Interviewer: The target is antibiotic biosynthesis monooxygenase from Actinomycetes.

Target sequence: MIVRMWEATIAPGRYDEAVEWVRRDLVKRALFTAGCMAAEILVHEGSPASVVLLTRWDVAPVFAEGPPDGMFVRARAQHLQTLRPDIA

Starting minibinder: MSENEKLLGVFESGALRVEVIAISPTAAAIRILRLEPNLDEDEVDRFLRAALAVRREYFREQAQ

Computed backbone of the complex, before any changes:
């Protein structure tokens, strides 16, 4: 089981726009990509605000995600492997 | 759910479950679970928009 963690700091004044983009162009795209089992969006309302998208996969996803210019101050993705395997 | 999390809303069909969870006055999660292999795009859009609206209202109430 692979977890993809995408995290970003949202540019000031673009909170709703950025969250809608994450919903439409990251989360929905992941849910309709083969191997995606689950997704979780975490939103922190700060100054600046931030968002994390966790997606869970049978096989590591292979795609590039490019946000609109200026929407995020910083964005990063990484793949994590779970340490709690289910006992079958 | 952990003892510090509060369920704000749930949107569920036979294929999809979406939960909105308060973590703190300034943080929330939207948890999306696939229940069947095939998802309806319109349903996904409706549930996610509804979940984001619940999240937005929660933060608005916390700011008061």
């Amino acid at each position: 089981m692979i977890v993809r963690m995408w995290e970003a700091t949202i540019a000031p004044g673009r909170y709703d726009e950025a969250v809608e983009w994450v919903r439409r162009d990251l989360v929905k795209r992941a849910l309709f990509t083969a191997g995606c089992m689950a997704a979780e969006i975490l939103v922190h309302e700060g100054s600046p605000a931030s968002v994390v998208l966790l997606t869970r996969w049978d096989v590591a996803p292979v795609f590039a995600e490019g946000p609109p210019d200026g929407m995020f101050v910083r964005a990063r993705a990484q793949h994590l492997q779970t340490l709690r395997p289910d006992i079958a | 759910m952990s003892e510090n999390e509060k369920l704000l809303g749930v949107f569920e069909s036979g294929a999809l479950r979406v939960e909105v969870i308060a973590i703190s006055p300034t943080a929330a999660a939207i948890r999306i679970l696939r229940l069947e292999p095939n998802l309806d795009e319109d349903e996904v859009d409706r549930f996610l928009r509804a979940a984001l609206a619940v999240r937005r209202e929660y933060f608005r109430e916390q700011a008061q």

Every structure and outcome here is a computed prediction, with nothing measured at the bench.

What does Arg56Asn in the binder's helix do?

Designer: Predicted affinity decreases sharply against the starting design. Arg56 only grazes target Asp16, and asparagine only grazes target Tyr15, while binder Leu39 gains contact with target Leu31. These contacts don't explain so large a drop.

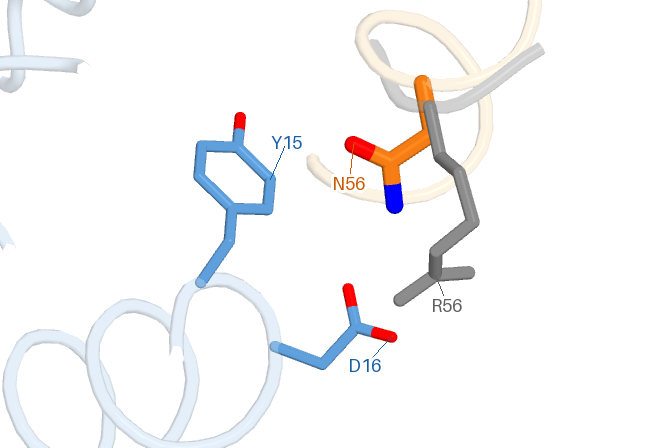
Arg56Asn beside target Tyr15 and Asp16, with the old side chain gray, the new one orange and target residues blue. In every panel, a dashed line is a polar contact in that particular model; the text counts only contacts that most of the models share.

Interviewer: What about Asp45Glu with Arg49His, in the same helix?

Designer: This variant underperforms in silico. Glu45 keeps the salt bridges to target Arg23 and Lys28. His49 eases the like-charge pairing with Arg23 but gives up packing against it, and binder Ile32 loses target Ile41. Lost packing may outweigh the charge relief, though neither replacement is tested alone.

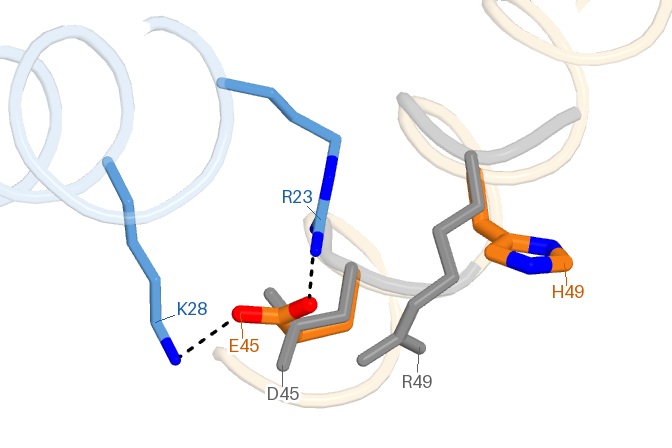
Asp45Glu and Arg49His with target Arg23 and Lys28.

Interviewer: And Ile32Arg, on the binder's third strand?

Designer: It is predicted to diminish binding. Ile32 nestles against target Leu31, Ala39 and Ile41 and pairs backbones with Ala39. Arginine merely brushes Ala39, and binder Arg34 loses its hydrogen bonds to the target backbone. A long, charged side chain probably suits this nonpolar patch poorly.

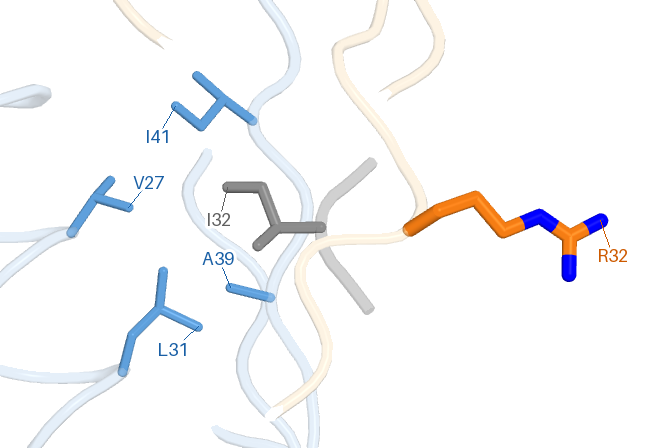
Ile32Arg with target Val27, Leu31, Ala39 and Ile41.

Interviewer: How does Leu39Tyr in the binder's loop fare with Val44Ile in the helix?

Designer: Predicted binding is reduced. Both positions keep target Phe32 and add Leu31, whose backbone also hydrogen-bonds with the tyrosine. However, position 44 leaves target Lys28, and binder Arg34 loses its own bond to Leu31. The larger pair may crowd this spot.

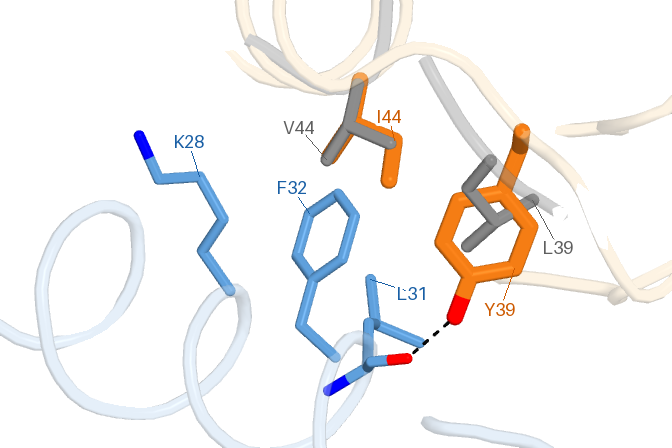
Leu39Tyr and Val44Ile with target Lys28, Leu31 and Phe32.

Interviewer: What happens with Phe59Asn, late in the binder's helix?

Designer: Predicted affinity decreases. The ring lies against target Glu45, whereas asparagine hydrogen-bonds to it. A polar bond that competes with water may not repay the loss of a broad packing surface.

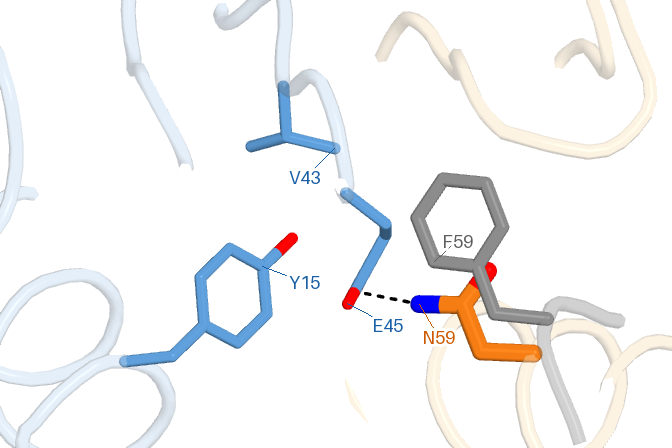
Phe59Asn with target Tyr15, Val43 and Glu45.

Interviewer: And Arg31Gln on the strand with Arg55Lys on the helix?

Designer: Together they are predicted to boost binding, and this variant becomes the running best. Gln31 trades a salt bridge with target Glu40 for a hydrogen bond and packing there. Lys55 stays against target Val43 and exchanges a salt bridge to Glu45 for a hydrogen bond to target Tyr15. Binder Leu39 gains target Leu31, while binder Ile32 loses target Ile41. The shorter side chains may fit more snugly, but the credit can't be divided.

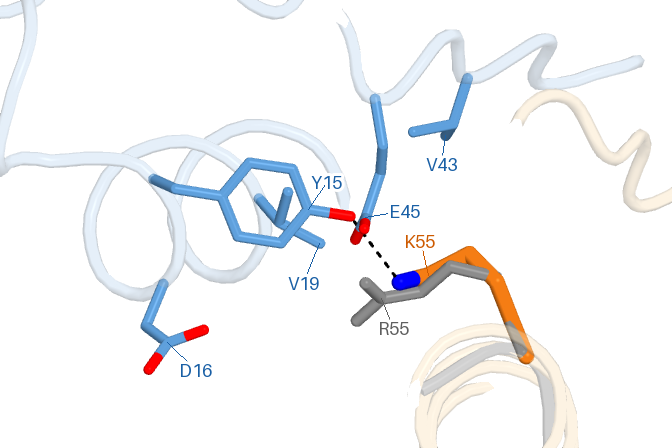
Arg55Lys with target Tyr15, Val43 and Glu45.

Interviewer: With those carried forward, what does Leu33Val do?

Designer: Predicted binding is essentially unchanged. This strand leucine only skims target Met37 and Ala38, and valine makes no lasting contact, so there seems little to lose.

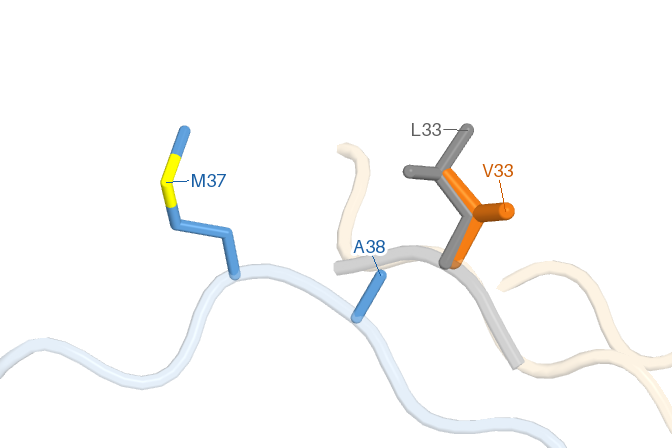
Leu33Val with target Met37 and Ala38.

Interviewer: What about Ala28Trp, earlier on that strand?

Designer: It roughly matches the running best in silico and isn't kept. Tryptophan retains the backbone pairing with target Val43, adds hydrogen bonds to target Tyr15 and Glu45, and rests against Val19, Val43 and Glu45. But binder Leu52 loses Val19, Lys55 loses Tyr15 and Leu39 loses target Leu31, so gains and losses may cancel.

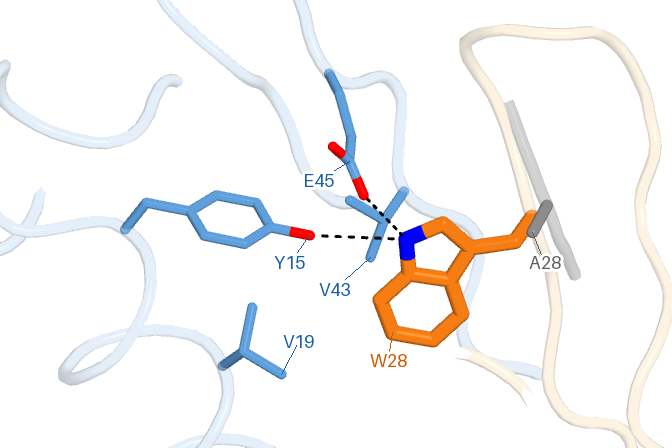
Ala28Trp with target Tyr15, Val19, Val43 and Glu45.

Interviewer: How does the binder respond to Ile30His with Leu48Gln?

Designer: Predicted binding is greatly reduced. His30 preserves the backbone pairing and packing with target Ile41. On the helix, Gln48 stays against target Arg23, adds a bond to its backbone and reaches target Val27. Elsewhere, binder Glu41 loses its salt bridge to target Lys28, and binder Ile32 and Leu39 lose packing. Polar groups may be costly to bury here, though either replacement could be responsible.

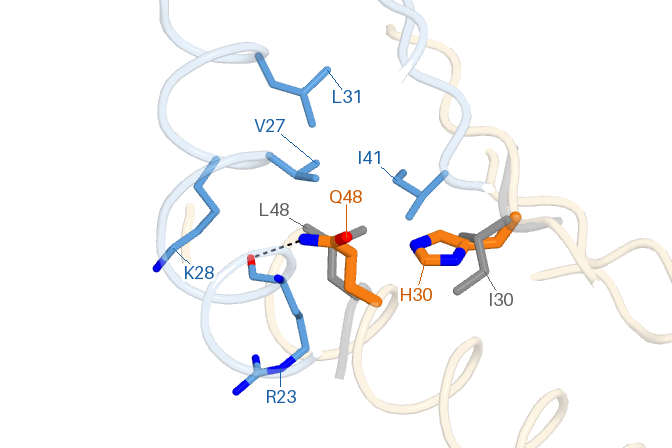
Ile30His and Leu48Gln with target Arg23, Val27 and Ile41.

Interviewer: And Ile30Leu by itself?

Designer: It underperforms in silico. Leucine keeps the same contacts with target Ile41, and binder Ile32 even regains that residue, so the contacts offer no explanation. Isoleucine's branching near the backbone generally favors strands, which might matter.

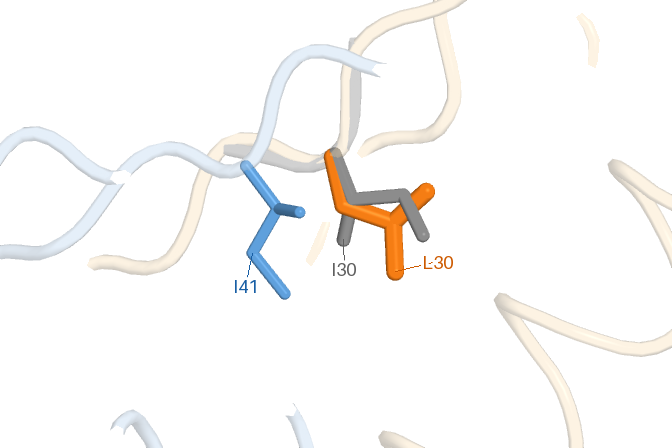
Ile30Leu with target Ile41.

Interviewer: What does Leu52Glu in the helix do?

Designer: Predicted affinity holds about steady. Leucine leans on target Val19 and Arg23, while glutamate hardly reaches Val19. Binder Asp45 also loses its salt bridge to Arg23, and binder Arg49 and Lys55 lose packing. Why these losses cost so little is unclear, and leucine stays.

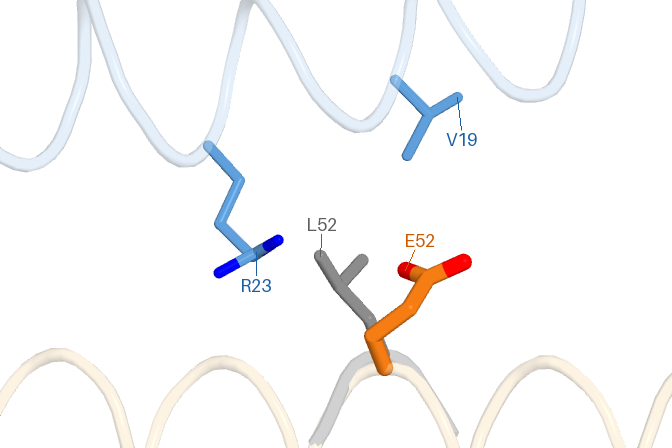
Leu52Glu with target Val19 and Arg23.

Interviewer: What about Thr26Gly with Phe59Leu?

Designer: The pair is predicted to diminish binding severely. Binder Thr26, in the loop before the strand, pairs backbones with target Glu45, whereas glycine makes only faint contact. Leu59 still lies against Glu45. Glycine's flexibility may fray the pairing, but the missing ring could contribute too.

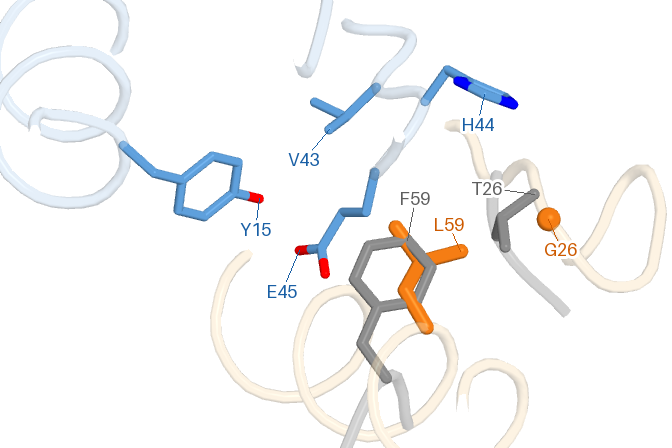
Thr26Gly and Phe59Leu with target Tyr15, Val43, His44 and Glu45.

Interviewer: And Ala29Arg on the strand?

Designer: Predicted binding stays much the same, so alanine remains. Where it had only glancing contacts, arginine forms a salt bridge with target Glu40 and lies along Leu42. Binder Ile32 regains target Ile41, but binder Arg34 loses backbone pairing with target Met37, perhaps offsetting the gains.

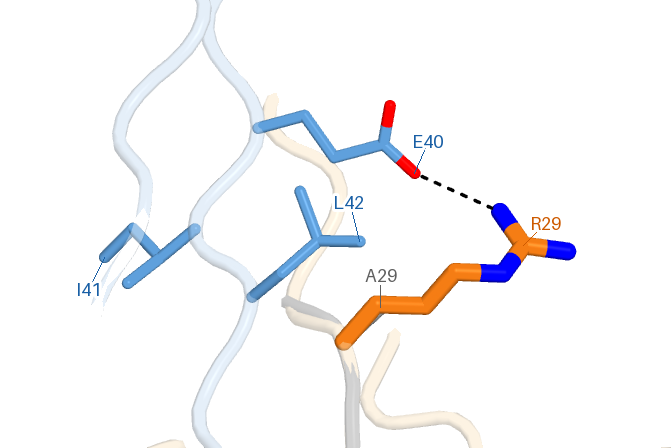
Ala29Arg with target Glu40, Ile41 and Leu42.

Interviewer: How about Ala29Tyr with Ile32Phe?

Designer: This variant underperforms badly in silico. The binder can't be placed reliably, so the new contacts are unknown. Phenylalanine may be too bulky for Ile32's seat against target Leu31 and Ala39, but the tyrosine can't be ruled out.

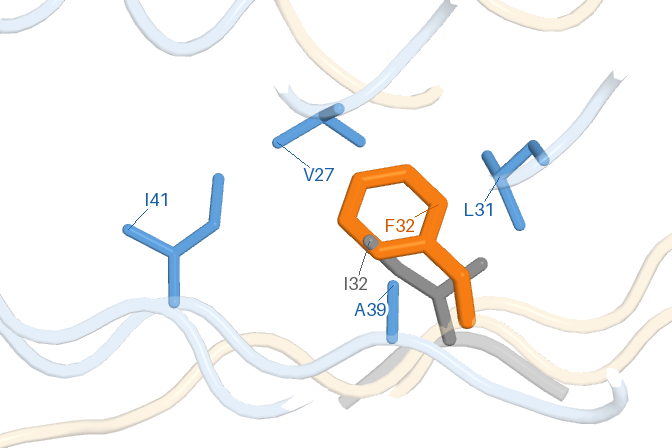
Ile32Phe with target Val27, Leu31, Ala39 and Ile41.

Interviewer: What does Arg34Lys do, farther along the strand?

Designer: Predicted affinity increases, making this the running best. Lysine keeps arginine's hydrogen bonds to the backbone of target Leu31 and Cys36 and the pairing with Met37, and adds packing against Leu31 and Met37. Binder Glu41 and Val44 shed some packing. The compact amine may let the side chain settle closer while still serving the backbone oxygens.

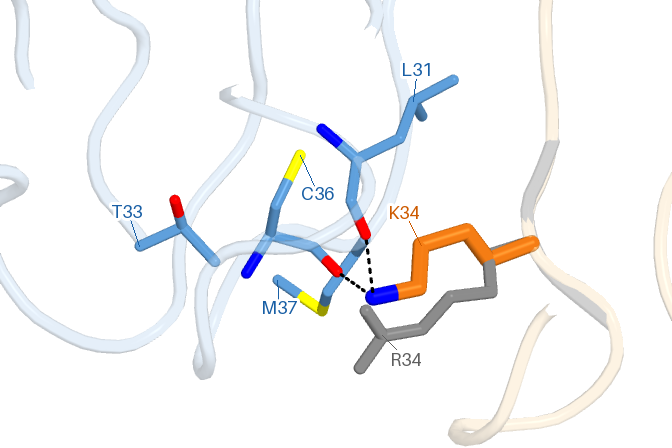
Arg34Lys with target Leu31, Thr33, Cys36 and Met37.

Interviewer: On that background, what about Ile30Leu with Lys55Met?

Designer: Predicted binding is about level, and neither is kept. Leu30 maintains the contacts with target Ile41. Met55 stays against target Val43 but drops the bond to Tyr15, while binder Arg56 gains a salt bridge to target Asp16. That might offset the cost Ile30Leu shows alone, though the background also differs.

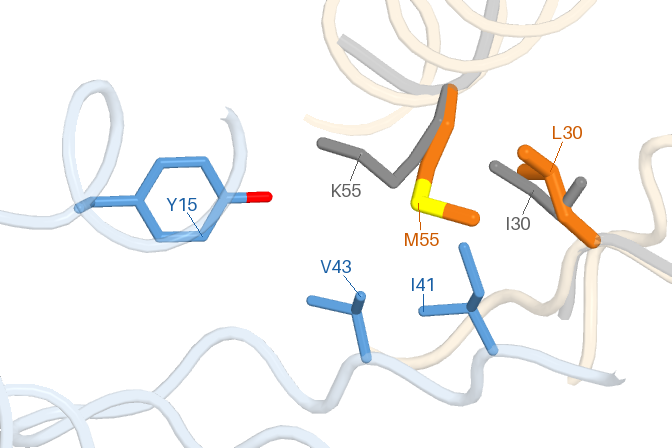
Ile30Leu and Lys55Met with target Tyr15, Ile41 and Val43.

Interviewer: Which design is best overall?

Designer: The one carrying Arg31Gln, Arg34Lys and Arg55Lys. It outperforms the start in silico, and its interface is modelled with confidence.

Final sequence: MSENEKLLGVFESGALRVEVIAISPTAAAIQILKLEPNLDEDEVDRFLRAALAVKREYFREQAQ

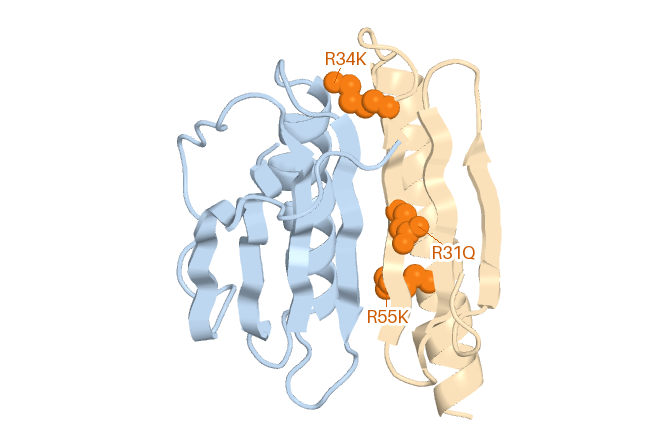
The final complex, with the target pale blue, the binder pale orange, and Arg31Gln, Arg34Lys and Arg55Lys as orange spheres.

Interviewer: What does this target want from a binder?

Designer: The predictions favor backbone pairing from binder positions 26 to 34 along target Met37 to Glu45. They prefer isoleucine at binder positions 30 and 32 for the nonpolar patch at target Leu31, Ala39 and Ile41, and lysine at 34 for the nearby backbone oxygens. Binder Gln31 and Lys55 are favored as a pair.

Beyond the strand, the best design keeps aliphatic Leu39 and Val44 on target Phe32, Leu48 along target Arg23, acidic Glu41 and Asp45 by target Lys28, and aromatic Phe59 against target Val43 and Glu45. Arginine is strongly preferred to asparagine at 56, for unclear reasons.

Binder positions 28, 29, 33 and 52 each tolerate a replacement without benefit, so extra contacts alone don't ensure better predicted binding. The predictions discourage arginine at 32 and asparagine at 59. As combinations, they strongly disfavor polar residues at 30 and 48, aromatics at 29 and 32, and glycine at 26 with leucine at 59.